Mutational analysis of a nanobody designed against a PTS EIIA type-4 domain

The target is a PTS EIIA type-4 domain-containing protein from Lactobacillaceae.

Target sequence: MIGIIITGHGHFATGIQSTIKLLSGDQDKLIAIDFEEGMTADQLQERFKTAVSDLGEITGLAFFTDIPGGTPFNQAVMYKTAHDAVTVLSGTNVSMIMEVLFQRELNVDQFEQAAITAGQSGVVAFKQTERQTPDDDEDGI

Starting nanobody (VHH) sequence: DVQLQASGGGSVQAGGSLRLSCVASQNISDFITTGWYRQVPGSQRERVALIWKDRTQYAGSVEGRFTISRDNAKNSIYLQMNNLKPEDSAVYYCRALYTRVYWGQGTQVTVSS

A model of the two together, with the target as the first chain:
């Protein structure tokens, strides 16, 4: 199955993981790595390598990051350039991950597209449909 | 409060089948996730099967043998367990996420070799 690393600034990764855990319980081959203040890019890259080892047998790897161009994103891209079957996603929300948790047997390219589609669908604003009723009449005199 | 009432456990020989039922006190179409978990003494509860929207997920150890389903009209969640093995012996709990996490009381499944 596709292995998952969630990573981002502060407690983004463990925050998302806590929501996933609430919604669906513990998930196999899913590791959260926070990029906290004081951590270097090299330290983060070493954390990625350790996490990949801990994931064990996987058919591909997906990084879910918070912000394009941030250190977690850039280090994940550096990892991707050195390894096959890796995707790096950004702008991660709960819908993105929840949907693809049920599709981890897809190949990396299909998994990536499914994640993007799910994430976009999860970004909504509440819209109230205007009610079509006659105006209330004021009691005339 | 949601109440979940699990039933359908029992004793079977290896290779047998059981169907677990979980009846909810309110409309299950409102639940965010529903699933079945199991626990052997001395271990943590483990996810067996989960429904989220129209998607299902199974633990690797039961995939192809177990099927989770739901019937909104009966407010019921089912786990069909086929080709049962001794290692499937556990207390089975239904779980629902609605306003918070709710658990059923559990039903014992015992598979003898």
């Amino acid at each position: 199955m596709i292995g998952i690393i969630i990573t981002g600034h502060g407690h983004f990764a463990t925050g998302i993981q806590s929501t996933i855990k609430l919604l669906s319980g513990d998930q196999d081959k899913l590791i959260a790595i926070d990029f906290e203040e004081g951590m270097t890019a090299d330290q983060l890259q070493e954390r990625f390598k350790t996490a990949v080892s801990d994931l064990g047998e996987i058919t591909g790897l997906a990084f879910f990051t918070d912000i394009p161009g941030g250190t977690p994103f850039n280090q994940a891209v550096m990892y991707k350039t050195a390894h096959d079957a890796v995707t790096v996603l950004s702008g991660t929300n709960v819908s993105m991950i929840m949907e693809v948790l049920f599709q981890r047997e897809l190949n990396v390219d299909q998994f990536e597209q499914a994640a993007i589609t799910a994430g976009q669908s999860g970004v909504v604003a509440f819209k109230q449909t205007e009610r079509q009723t006659p105006d209330d009449d004021e009691d005339g005199i | 409060d949601v109440q979940l009432q699990a039933s359908g456990g029992g004793s079977v020989q290896a290779g047998g089948s059981l169907r677990l039922s979980c009846v909810a006190s309110q409309n299950i179409s409102d639940f965010i996730t529903t699933g079945w978990y199991r626990q052997v003494p001395g271990s943590q509860r483990e996810r067996v099967a989960l429904i989220w929207k129209d998607r299902t997920q199974y633990a690797g150890s039961v995939e192809g043998r177990f099927t989770i389903s739901r019937d909104n009209a009966k407010n019921s969640i089912y786990l069909q367990m086929n080709n049962l093995k001794p290692e499937d012996s556990a207390v089975y709990y239904c779980r629902a996420l609605y306003t918070r996490v709710y658990w059923g009381q559990g039903t014992q499944v015992t598979v003898s070799s």

The site joins two parts of the target: Lys21 to Gly25 with the adjoining residues, and a largely helical stretch from Val94 to Gln103. Numbering is sequential along each chain and follows no antibody scheme. All structures and binding outcomes here are predictions, with no experimental measurement behind them.

Initially, binder Thr33, Tyr37, Arg47 and Arg95 hydrogen-bond to the target backbone between Leu22 and Asp26. In CDR2, Leu50, Trp52, Arg55 and Gln57 gather around target Phe102, and Arg55 forms a salt bridge with target Glu99.

The L97S variant is set against the starting design, and its predicted binding is superior. In CDR3, Leu97 rests against target Leu23, whereas Ser97 lies against target Leu22. Binder Ile32 and Thr33 now pack on Leu23, suggesting that the smaller side chain lets CDR1 settle closer. A hydrogen bond to target Gln27 also passes from binder Gln57 to Arg47. The variant becomes the running best.

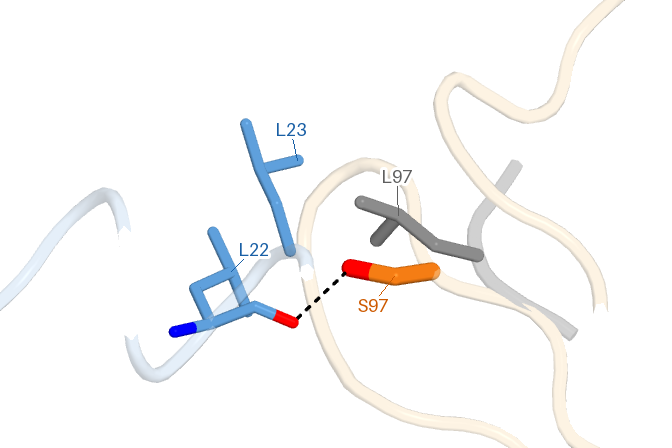
L97S beside target Leu22 and Leu23, with the old side chain gray, the new one orange and target residues blue. In every panel, a dashed line is a polar contact in that particular model; the discussion ignores those that don't recur across predictions.

The computed verdict on R55Y with T56F is reduced binding. Tyr55 in CDR2 still packs on target Glu99 and Phe102, but offers Glu99 a neutral hydrogen bond in place of the salt bridge. Position 56 only grazes Phe102 as either residue. The lost charge pair is a plausible cause, though the mutations are not separated. Both are discarded.

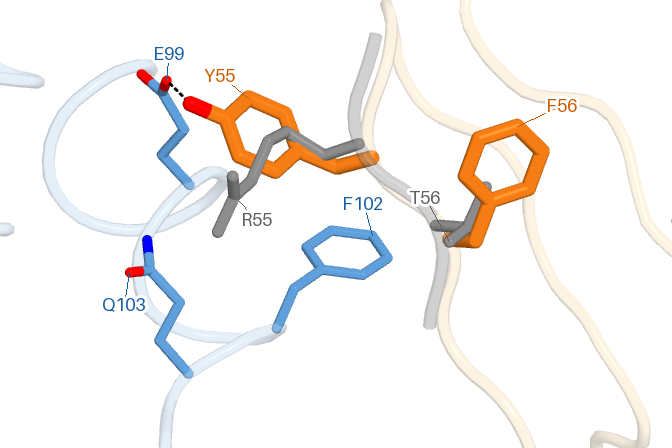
R55Y and T56F with target Glu99, Phe102 and Gln103.

Modelling of Q57F finds it beneficial. In CDR2, Gln57 hydrogen-bonds to the backbone of target Leu101 and packs on target Phe102. Phe57 gives up that bond but lies against both Glu99 and Phe102 of the target. An aromatic ring covering this partly nonpolar surface appears to be worth more than the polar contact. Q57F is carried forward.

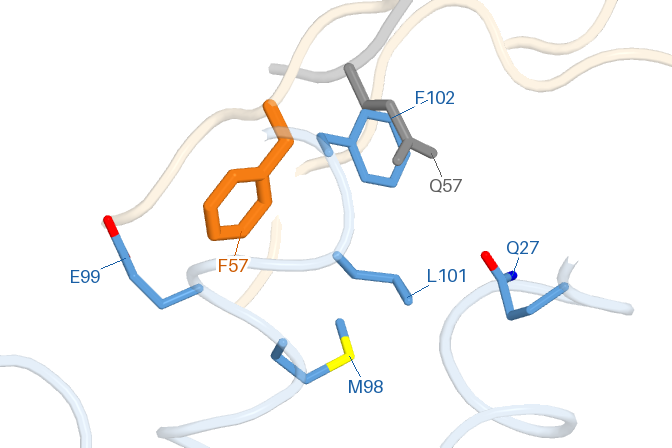
Q57F with target Glu99, Leu101 and Phe102.

Predicted affinity for K53R, F57Q and S97L together declines from the running best. Gln57 keeps target Phe102 but loses Glu99. Leu97 touches target Leu22 and Leu23, yet cannot make the hydrogen bond to the Leu22 backbone that Ser97 shows in the running best, and binder Ile32 leaves Leu23. Arg53 in CDR2 finds no stable partner. Reversing two earlier gains probably explains the decline, and the set is dropped.

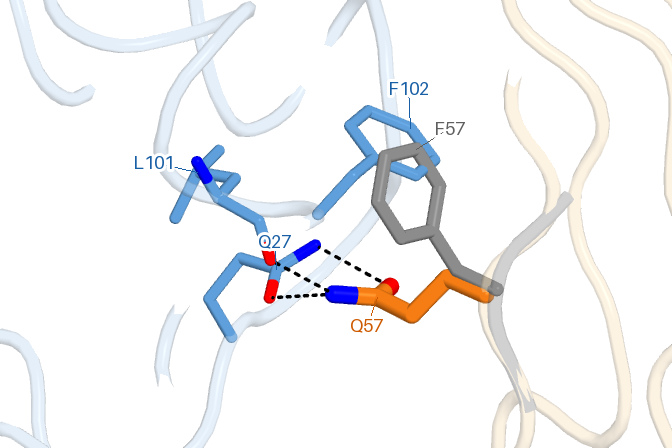
F57Q with target Gln27, Leu101 and Phe102, the old binder laid onto the new pose.

Set against the running best, F57Y is predicted to be inferior. Tyr57 retains target Phe102, but its added hydroxyl hydrogen-bonds to target Glu99, replacing the packing that Phe57 has there. The bond may not repay the cost of taking these polar groups out of water. Phe57 stays.

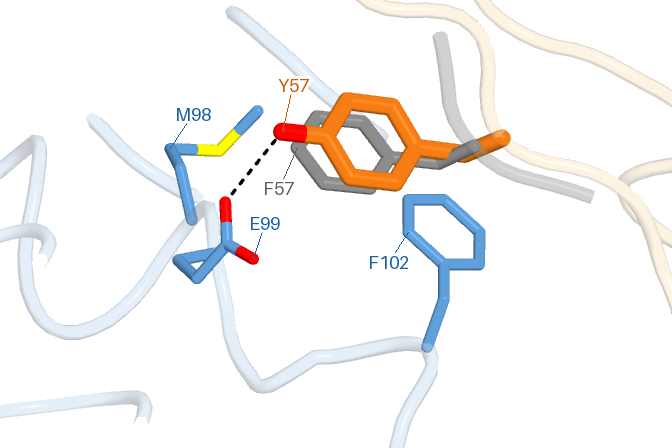
F57Y with target Met98, Glu99 and Phe102.

The computed verdict on S97R with Y98E is greatly reduced binding. Beforehand, Ser97 packs and hydrogen-bonds at target Leu22, which binder Tyr98 only brushes. The variant yields no reliable complex, so its contacts cannot be read. A long, charged arginine may fit poorly where serine sits, but the glutamate could also contribute. Neither is kept.

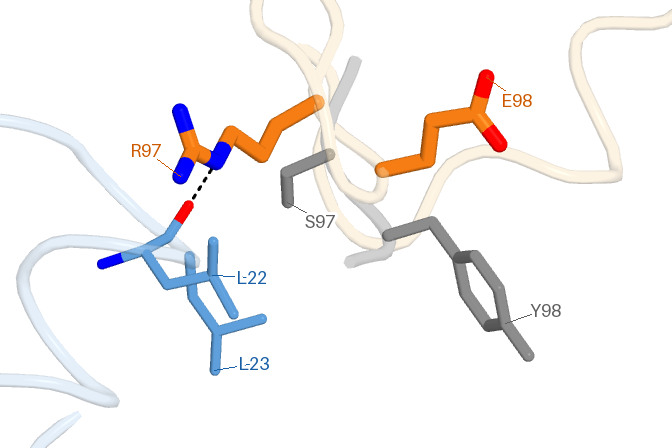
S97R and Y98E with target Leu22 and Leu23.

Modelling finds R95G strongly detrimental. Arg95 in CDR3 hydrogen-bonds to the backbone of target Lys21, Leu22 and Leu23. Its guanidinium group, with several hydrogen-bond donors, suits the carbonyls typically exposed where a helix ends. Glycine makes no lasting contact, and new packing of binder Val101 on Leu22 evidently does not compensate. Arg95 is retained.

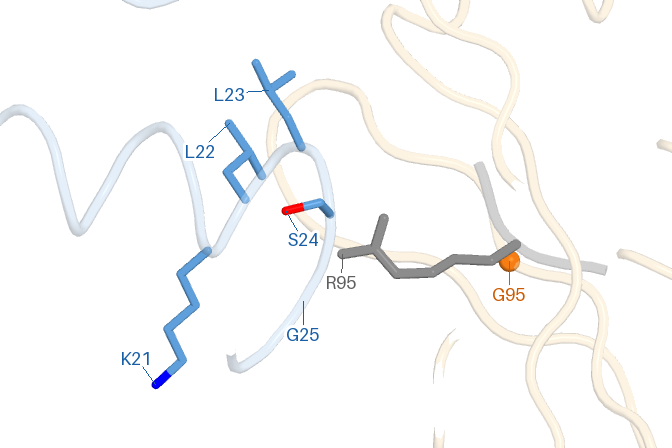
R95G with target Lys21 to Gly25.

Predicted affinity for S97G falls below the running best. Ser97 packs on target Leu22 and bonds to its backbone, while Gly97 scarcely reaches it. Since serine also outperforms leucine, the position seems to prefer a small side chain to either a bulky one or none. Ser97 remains.

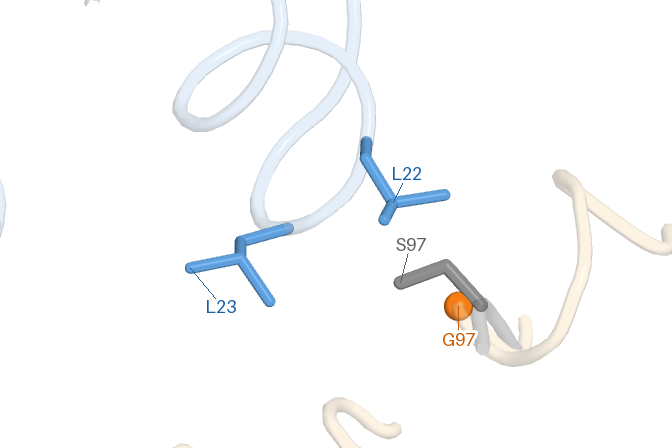
S97G with target Leu22 and Leu23.

The variant combining K53R, Y98D and T99K is predicted to bind better than the running best. Where Lys53 only approaches target Ser95, the longer Arg53 hydrogen-bonds to it. Binder positions 98 and 99 in CDR3 remain at the fringe of target Leu22. The new bond is the visible gain, but K53R is not tested alone and made no such bond in its earlier combination. All three mutations are carried forward.

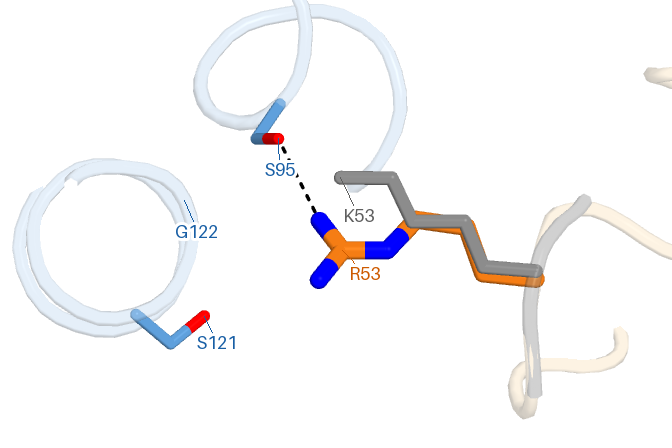
K53R with target Ser95, Ser121 and Gly122.

The computed verdict on F57L with S97G is much weaker binding. Leu57 keeps target Phe102 but not Glu99, and Gly97 loses hold of target Leu22. Binder Trp52 also comes away from target Leu23 and Val94, suggesting that the interface loosens more widely. S97G is already unfavorable alone, so the share due to leucine is uncertain. The pair is dropped.

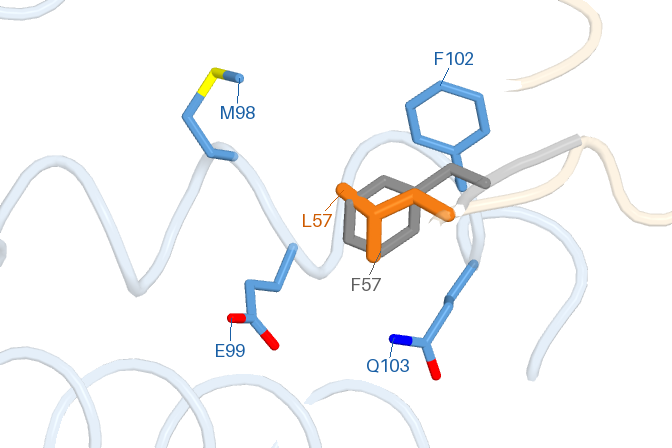
F57L with target Met98, Glu99, Phe102 and Gln103.

In the model, D30S with T56I proves beneficial. Neither position 30 in CDR1 nor position 56 in CDR2 has a persistent target contact, before or after. The contacts therefore do not explain the gain, although an indirect effect through charge or loop shape is possible. Both mutations join the running best.

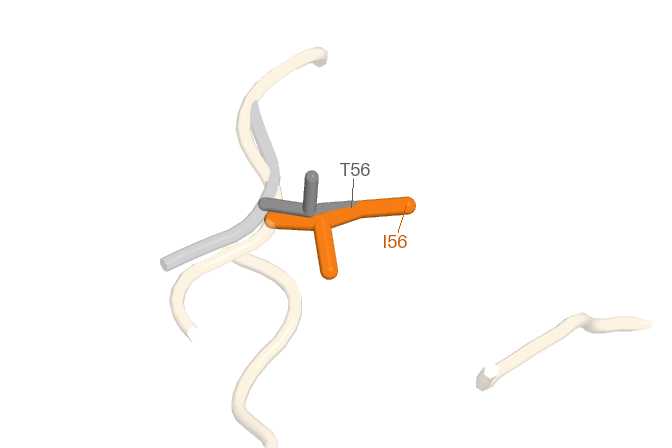
T56I, with no target residue close enough to be drawn.

Predicted affinity for F57Y, now on this updated background, declines from the running best. Here Tyr57 packs on target Met98, Glu99 and Phe102 and hydrogen-bonds to Glu99, while binder Arg47 gains bonds to target Ser24 and Gln27. These added contacts do not account for the decline, but the repeated result suggests that the hydroxyl itself carries a cost. Phe57 is kept.

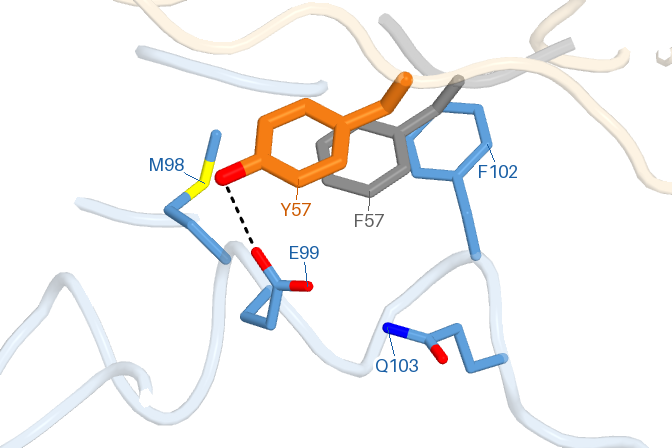
F57Y with target Met98, Glu99, Phe102 and Gln103.

Compared with the running best, F57K is predicted to be inferior. Lys57 still touches target Phe102 and trades packing on target Glu99 for a salt bridge. Binder Arg47 gains contacts with target Ser24 and Gln27, while binder Leu50 loses Ser24. A flexible, charged side chain apparently substitutes poorly for the nonpolar ring, even beside an acidic residue. The mutation is discarded.

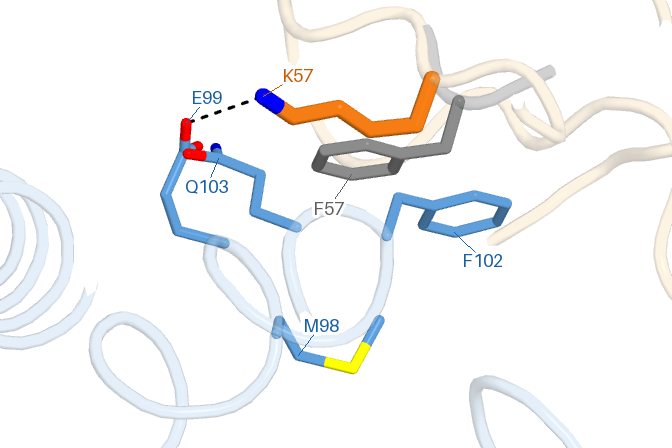
F57K with target Met98, Glu99, Phe102 and Gln103.

The computed verdict on R95G in the current background is sharply reduced binding. Arg95 here bonds to the backbone of target Leu22 and Leu23 and packs on target Ser24. With glycine, no dependable binding pose emerges. The intervening gains evidently cannot replace this anchor, and arginine stays.

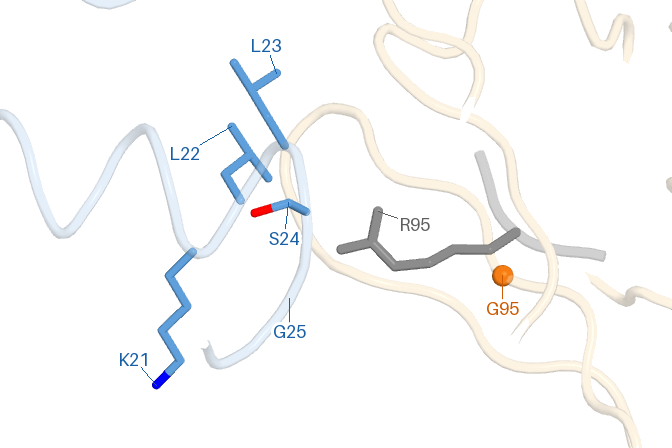
R95G with target Lys21, Leu22, Leu23, Ser24 and Gly25.

Modelling finds F57W with K99G strongly detrimental. Trp57 packs on target Phe102 but loses target Glu99, and binder position 99 remains marginal to target Leu22. Binder Arg47 gains hydrogen bonds to target Ser24, Asp26 and Gln27, but binder Arg95 stops packing on Ser24. The larger ring may shift the binder, or glycine may loosen CDR3; this variant cannot distinguish the two. Neither is kept.

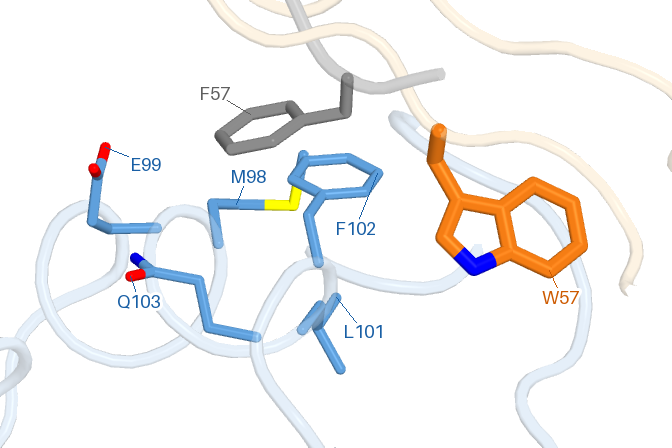
F57W with target Met98, Glu99, Leu101 and Phe102.

Predicted affinity for I32L with D98L improves on the running best. In CDR1, Leu32 packs on target Leu23 as Ile32 does, and binder position 98 still only skims target Leu22. The contacts show no clear cause. A better-shaped fit to Leu23 or removal of a charge near the nonpolar Leu22 could contribute. Both mutations are carried forward.

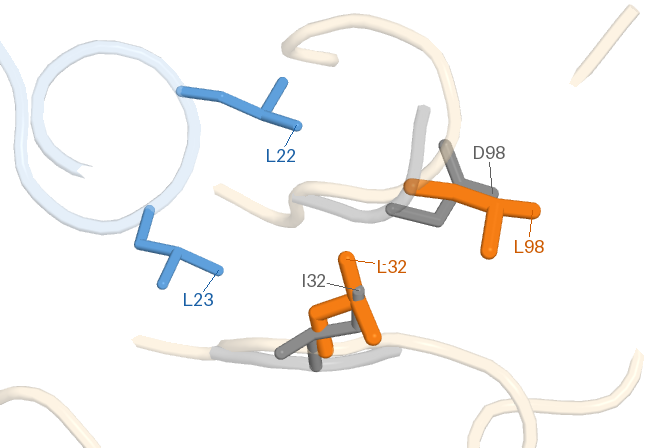
I32L and D98L with target Leu22 and Leu23.

Set against the running best, R95E with S97G is predicted to be far inferior. The mutations remove the bonds from Arg95 to the backbone of target Lys21, Leu22 and Leu23, along with Ser97 packing on Leu22, and no credible complex results. Glutamate cannot ordinarily donate hydrogen bonds to carbonyls and probably repels them, though S97G carries its own penalty. The pair is discarded.

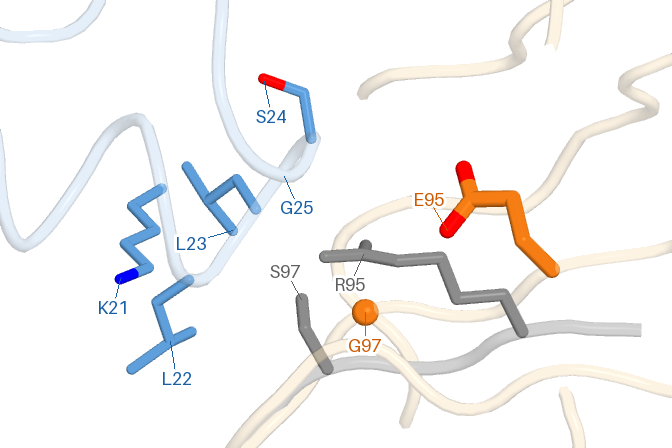
R95E and S97G with target Lys21 to Gly25.

The computed verdict on R53Q, R95Y and R100K together is reduced binding. Tyr95 stays engaged, bonding to the backbone of target Leu22, Ser24 and Gly25 and packing on Leu23 and Ser24, but it lacks arginine's bonds to Lys21 and Leu23. Gln53 loses the bond to target Ser95, and position 100 in CDR3 stays peripheral to Leu22. Tyrosine may partly stand in for arginine, but the loss cannot be assigned to one mutation. None is kept.

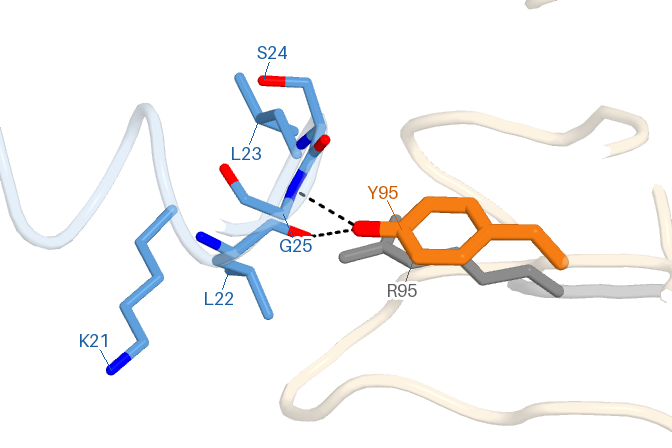
R95Y with target Lys21 to Gly25.

The best design overall is thus the variant that introduced I32L and D98L. Relative to the start it carries D30S, I32L, K53R, T56I, Q57F, L97S, Y98L and T99K. Its predicted binding is far better, and its interface is modelled with confidence.

Final sequence: DVQLQASGGGSVQAGGSLRLSCVASQNISSFLTTGWYRQVPGSQRERVALIWRDRIFYAGSVEGRFTISRDNAKNSIYLQMNNLKPEDSAVYYCRASLKRVYWGQGTQVTVSS

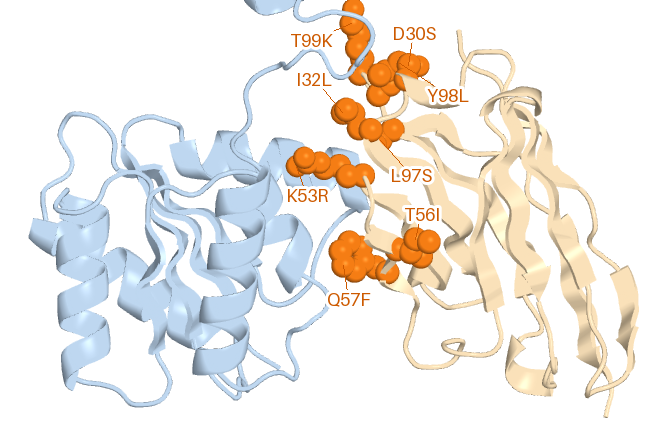
The whole final complex, with the target pale blue, the binder pale orange and side chains that differ from the start as orange spheres.

The predictions favor a binder that holds both parts of the site. At target Lys21 to Ser24, they favor hydrogen bonds to the backbone, chiefly from Arg95 and also from Thr33 and Tyr37. Around these, a small serine at binder position 97 fits against target Leu22, and an aliphatic residue at 32 packs on Leu23. On the other side, they favor phenylalanine at 57 across target Glu99 and Phe102, supported by Leu50 on Phe102 and Trp52 on target Val94 and Met98. Arg55 pairing with Glu99 and Arg53 bonding to target Ser95 also appear useful, although neither is tested alone.

The predictions argue against replacing Arg95, against glycine or bulk at 97, and against polar or charged side chains at 57, even those that add a hydrogen bond or salt bridge. Leucine and tryptophan at 57 also fare poorly, but are seen only alongside other mutations.